Design review of a minibinder against a bacterial EthD domain-containing protein

An exposed isoleucine, set in a loop rich in aspartate, marks the site addressed here on a bacterial EthD domain-containing protein. The binder is a helical miniprotein of 91 residues. All structures are models, and whether a replacement helps, harms or leaves binding alone is computed rather than measured.

Target sequence: MIKAYVLYPNKDDVIFDFDYYCNKHVPMIGELLGEAVKGATVDEGIANVVPGETAPYVAISTISFDSIESFQTAFGPNADKIKADVPNFTNTAPTIQLCEQKI

Starting binder: NEEELSEAEVREFVRRWREPLREFGRRQVERLAAERGLSEGEVEAQLAEVDRFFEPDNFYEAVAANRAEFKRAQRRSGSRITELALRLVFN

The predicted pose of the binder on its target:
């Protein structure tokens, strides 16, 4: 299982609209990518485990795929449309990392 | 009172958050206009309402009237601040 981790950096003036993200943005990804998407999670960043430090990310989400090839085939044609929607819910730029799930 | 923003905290909050929230609020109007086919007059009126709400004195009054809610949102995250502010400007 391949997971695309979408990491939205925290900052002092961060904007993040979870209602839009969960109810509009992520469903749009599901429609665009179709059966390639095997699962999705969305988590709100609440704290850093180090006392006195802020949470590094305001939001972390995952989208699951069977393989890197499945991700590339589904995501590539839709990347610009997905990226263009980001200002509709946040003023921070996400970093996306592909991970292989080990457990 | 740690349950509410102090006077100094209200002023700092307004200084920090006013412009980012105003810009985001205007973006929401533009998004809605595209989705619903709003007229130029409707868009202009809604953008003016957002700009008016976020005028420094007006936004100060909104934050000061909701000190406890903004204190709780600030402790939680920027996403809670966004949610609260959008509710106030578009209600």

In the starting model, Trp17, Pro20, Leu21 and Phe24 of binder helix 1 lie along the target loop from Asp12 to Asp17, which includes that isoleucine, Ile15. Further along the helix, Arg27, Gln28 and Arg31 gather around target Asn88. From helix 4 into helix 5, the binder's Arg76, Ser77, Ser79 and Arg80 engage target Glu44, while Thr82 reaches target Ile15. Each variant is made from, and compared with, the best design so far, called the reference.

Val43→Leu, in binder helix 2, ranks better than the start. Neither side chain keeps contact with the target, but binder Thr82 now packs against target Phe16. The larger leucine may adjust how the binder's helices sit together, although the contacts do not establish this. Leu43 is carried forward.

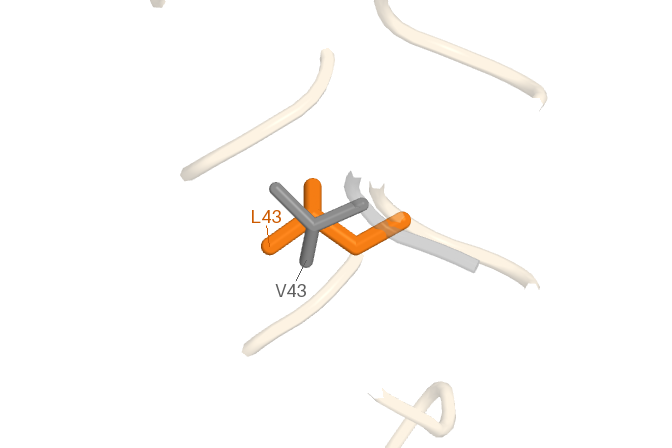
Val43→Leu, with the old side chain gray and the new one orange; target residues, blue in close-ups, are too distant to appear here. Only one of the repeated predictions is pictured each time, with dashes for its possible hydrogen bonds; the text follows the consensus of the predictions, so the two can differ.

Arg76→Phe, in binder helix 4, leaves the ranking about the same. Arginine forms a salt bridge with target Glu44, whereas phenylalanine only grazes target Ile46. The bridge seems dispensable, perhaps because binder Arg80 also pairs with Glu44. The reference keeps arginine.

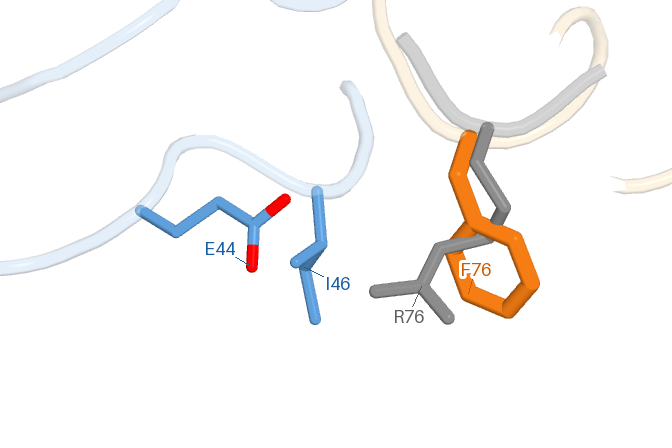
Binder Arg76→Phe beside target Glu44 and Ile46.

Gly78→Gln, in binder helix 5, has a strongly negative predicted effect. The glycine just brushes target Val14, and with glutamine the binder cannot be placed reliably. There may be too little room for a side chain beside the target loop, or the binder's backbone may need glycine's flexibility here.

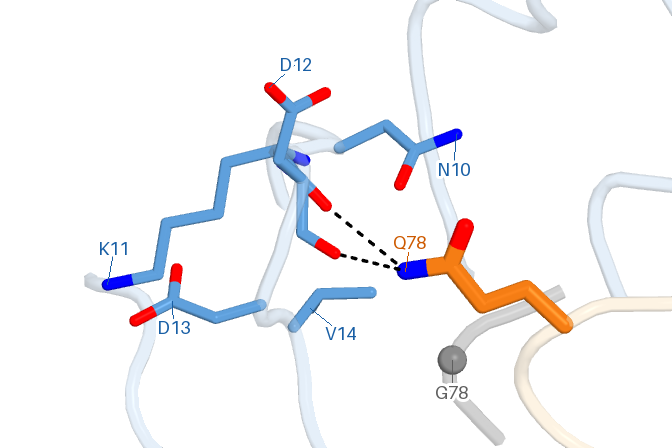
Binder Gly78→Gln with the target stretch from Asn10 to Val14.

With Arg76→Tyr, the modelled interaction is essentially unchanged. The salt bridge from helix 4 gives way to a ring resting against target Glu44 and Ile46. Since phenylalanine fares similarly with much less contact, this packing appears to add little, and tyrosine is not adopted.

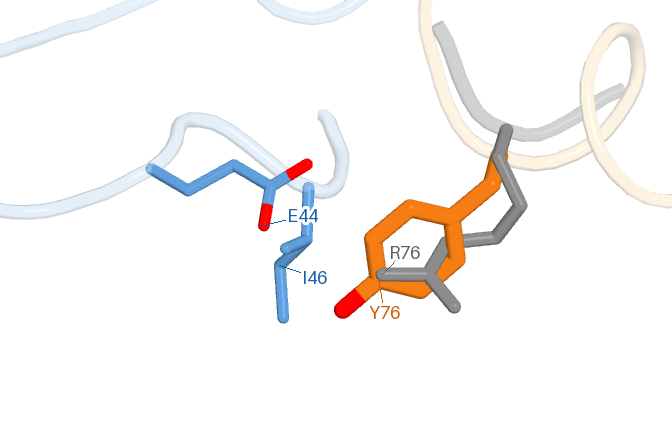
Binder Arg76→Tyr beside target Glu44 and Ile46.

Thr82→Ser, in binder helix 5, ranks far worse. In the reference, threonine sits against target Ile15, Phe16 and Asp17 and hydrogen-bonds to the backbone of Phe16. Serine retains the hydroxyl, yet gives no dependable bound arrangement. Threonine's methyl group probably matters, either by filling space against the loop or by orienting the hydroxyl.

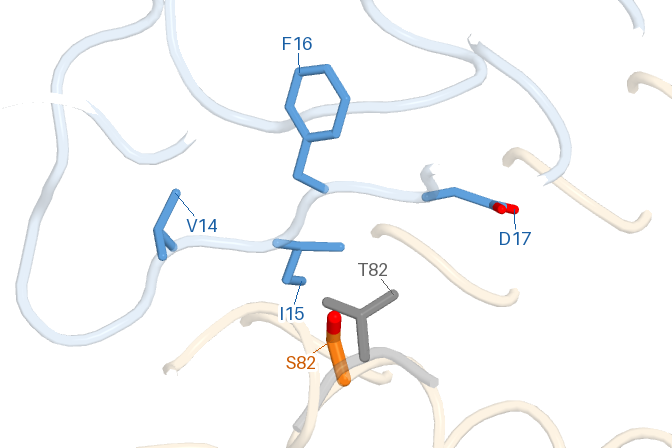
Binder Thr82→Ser with target Val14, Ile15, Phe16 and Asp17.

Arg27→Leu, in binder helix 1, makes the modelled interaction much weaker. Arginine lies against target Pro87 and hydrogen-bonds to Asn88, while the variant's position on the target is uncertain. Leucine is shorter and has no side-chain donor, which suggests that hydrophobic contact alone is insufficient here.

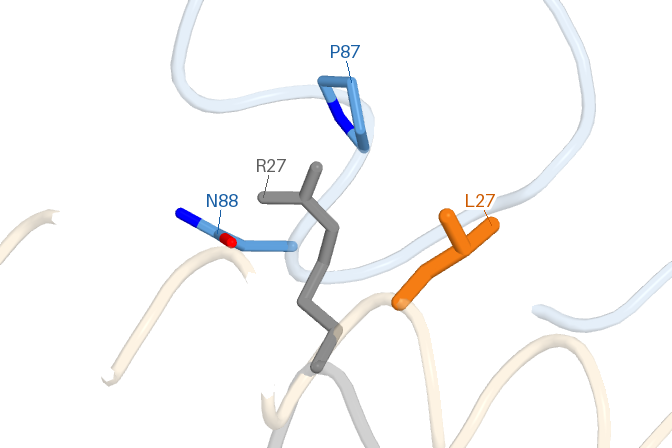
Binder Arg27→Leu near target Pro87 and Asn88.

For Leu21→Met, also in helix 1, the predicted effect is large and negative. Leucine rests on target Ile15, and the methionine variant yields no trustworthy complex. Both side chains are hydrophobic and similar in size, so the likely difference is shape, with branched leucine fitting the isoleucine better than a flexible, unbranched chain.

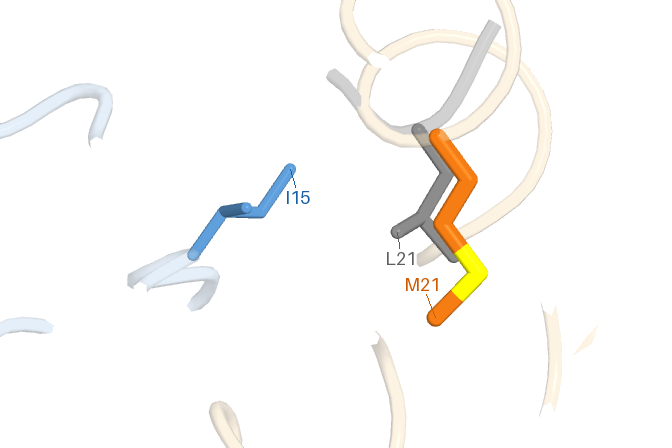
Binder Leu21→Met next to target Ile15.

The Gln28→Leu variant ranks far below the reference. From binder helix 1, glutamine hydrogen-bonds to the backbone of target Asn88. Leucine's side chain cannot make that bond and might leave a polar backbone group covered but unpaired, though the variant's model is too uncertain to show this.

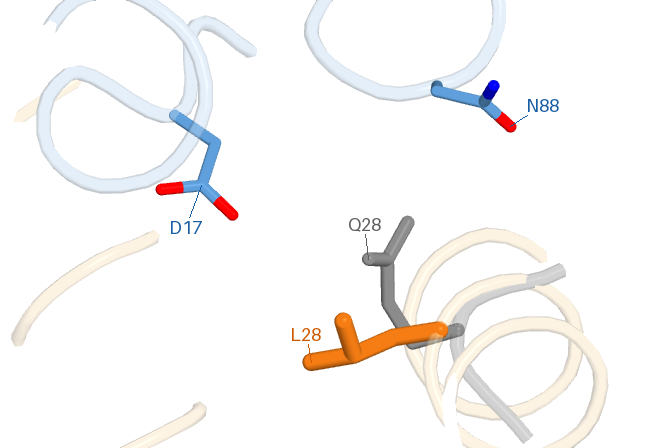
Binder Gln28→Leu with target Asp17 and Asn88.

Phe24→Leu greatly weakens the modelled interaction. The ring projects from binder helix 1 onto target Ile15, Asp17, Asn88 and Phe89, spanning the loop and the neighbouring helix. With leucine, no clear binding mode emerges. A smaller aliphatic side chain probably cannot cover both parts of the site.

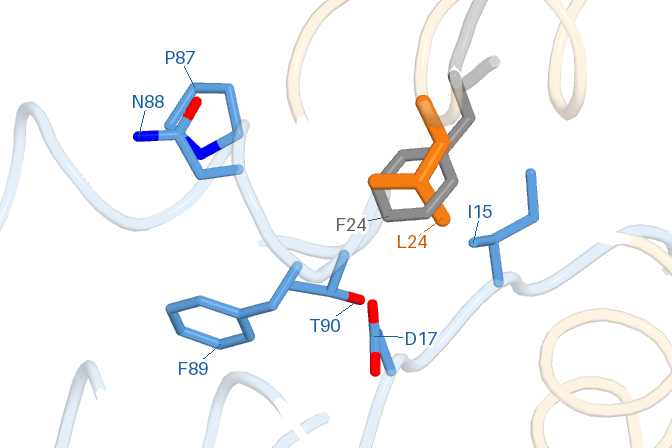
Binder Phe24→Leu among target Ile15, Asp17 and Pro87 to Thr90.

Glu35→Lys, further along binder helix 1, ranks much worse. Glutamate has no lasting contact with the target, yet the variant cannot be positioned with confidence, so the contacts do not explain the result. Reversing the charge might disturb electrostatic interactions within the binder.

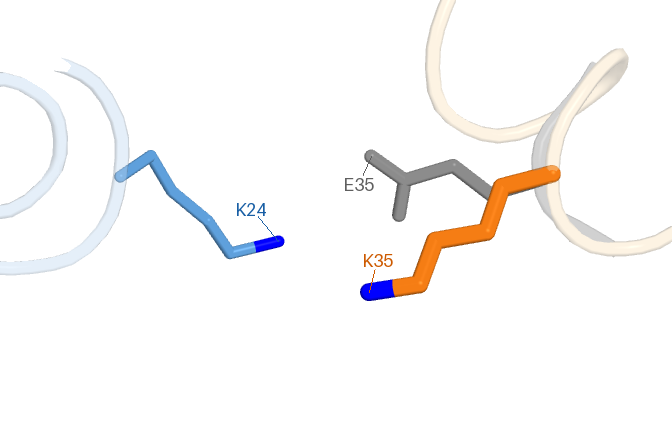
Binder Glu35→Lys, laid onto the earlier design's pose, with target Lys24.

Phe24→Asp has a strongly negative predicted effect. The binder gives up the ring that covers target Ile15 and Phe89, and no reliable complex remains. A carboxylate near target Asp17 could add repulsion, but neutral leucine also fares badly, making the missing aromatic surface the simpler explanation.

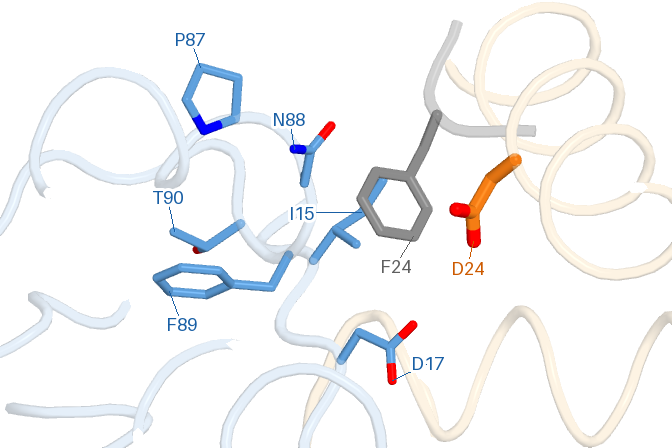
Binder Phe24→Asp among target Ile15, Asp17 and Pro87 to Thr90.

With Leu21→Phe, the design ranks worse. Leucine's contact with target Ile15 is exchanged for an uncertain placement of the binder. The setback is smaller than with methionine, but together they suggest that this helix 1 position depends on leucine's shape as well as its hydrophobicity.

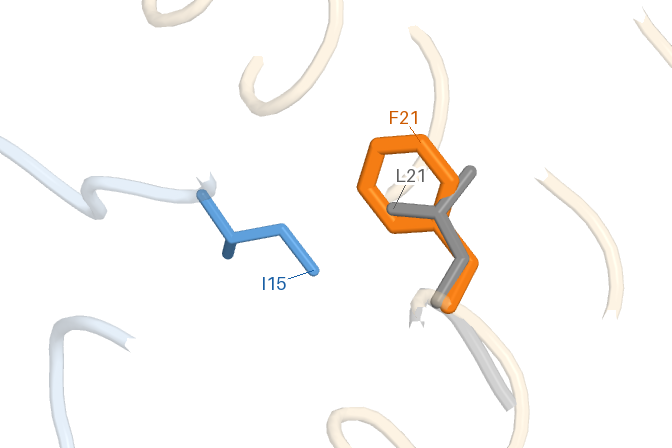
Binder Leu21→Phe next to target Ile15.

Gln28→Tyr makes the modelled interaction far weaker. The amide that bonds to the backbone of target Asn88 is gone, and the bound geometry is unresolved. Tyrosine can donate a hydrogen bond, but its rigid ring would put the donor elsewhere. Along with the leucine result, this points to a need for a well-placed polar group.

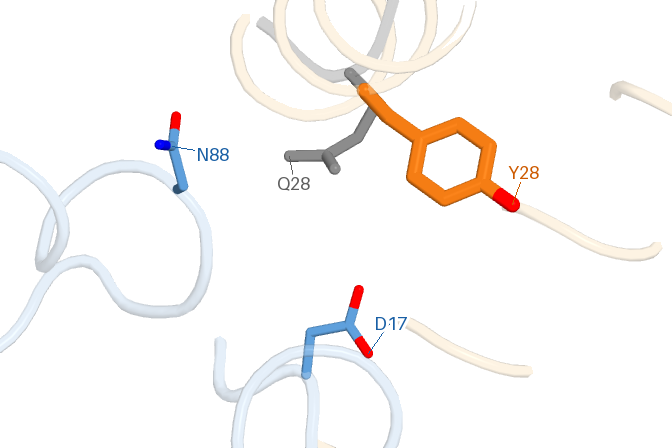
Binder Gln28→Tyr with target Asp17 and Asn88.

Leu86→Lys, in binder helix 5, ranks far better. Leucine hardly reaches target Asp17, whereas lysine lies against it and forms a salt bridge. A long, positively charged side chain suits this acidic loop and plausibly accounts for the gain, which comes even though binder Phe24 loses its contact with target Asn88. The reference now carries Leu43 and Lys86.

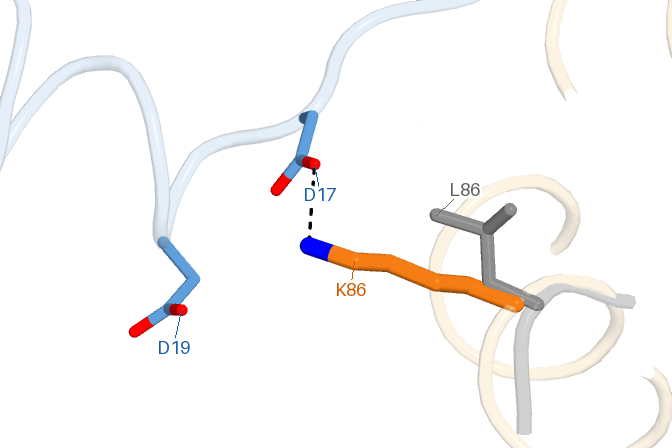
Binder Leu86→Lys with target Asp17 and Asp19.

Phe24→Leu, repeated on this reference, again has a large negative predicted effect. The ring here touches target Ile15, Asp17 and Phe89, and leucine once more leaves the binder without a convincing placement. The added salt bridge apparently cannot stand in for the aromatic packing, so Phe24 stays.

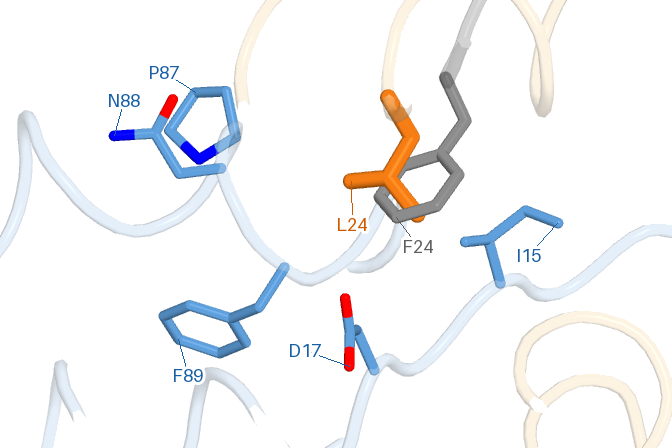
Binder Phe24→Leu with target Ile15, Asp17, Pro87, Asn88 and Phe89.

Ser77→Gly, in the binder loop between helices 4 and 5, strengthens the modelled interaction. Serine hydrogen-bonds to target Glu44 and glycine makes no persistent target contact, so the contacts alone do not account for the gain. Glycine may ease the turn between the helices, while binder Arg76, Ser79 and Arg80 continue to hold Glu44. The replacement is kept.

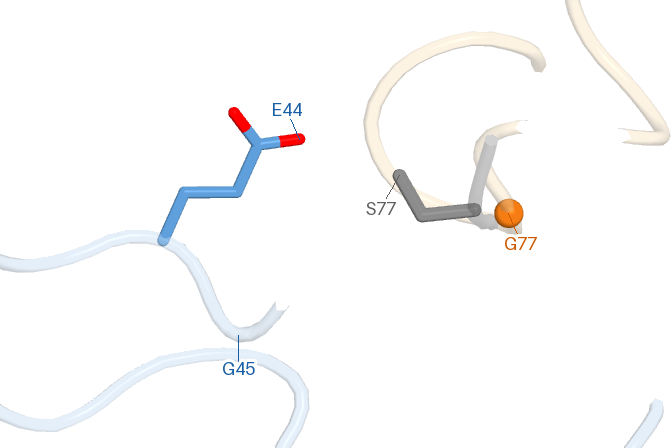
Binder Ser77→Gly near target Glu44 and Gly45.

The best design overall is Val43→Leu + Ser77→Gly + Leu86→Lys. It ranks far better than the start, and its interface is predicted with confidence.

Final binder: NEEELSEAEVREFVRRWREPLREFGRRQVERLAAERGLSEGELEAQLAEVDRFFEPDNFYEAVAANRAEFKRAQRRGGSRITELAKRLVFN

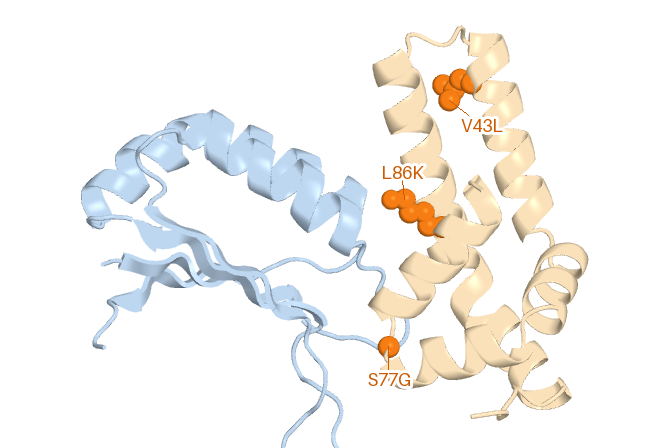
The whole final complex, with the target pale blue, the binder pale orange and the replacements Val43→Leu + Ser77→Gly + Leu86→Lys as orange spheres.

The predictions favor a binder that fits closely around target Ile15. That means an aromatic ring at binder position 24 reaching across to target Phe89, leucine at 21, and threonine at 82, which combines packing with a hydrogen bond to the backbone of target Phe16. Binder Trp17 and Pro20 extend the cover along the same loop, though neither is varied here.

Around that patch, the predictions favor matched polar groups: lysine at binder position 86 for target Asp17, and arginine at 27 and glutamine at 28 for hydrogen bonds to target Asn88. Binder Arg31 against target Tyr20 and Asn88, and binder Ser79 and Arg80 at target Glu44, also belong to the interface but are untested. Not every bond to Glu44 appears necessary, since binder position 76 accepts aromatic rings and position 77 does better as glycine. Away from the target, leucine is preferred to valine at binder position 43.

The models disfavor removing the ring at binder position 24, using methionine or phenylalanine at 21, trimming Thr82 to serine, putting leucine at 27 or 28 or tyrosine at 28, enlarging Gly78 to glutamine, and reversing the charge of Glu35. Near target Ile15, even replacements that look conservative carry a large predicted cost.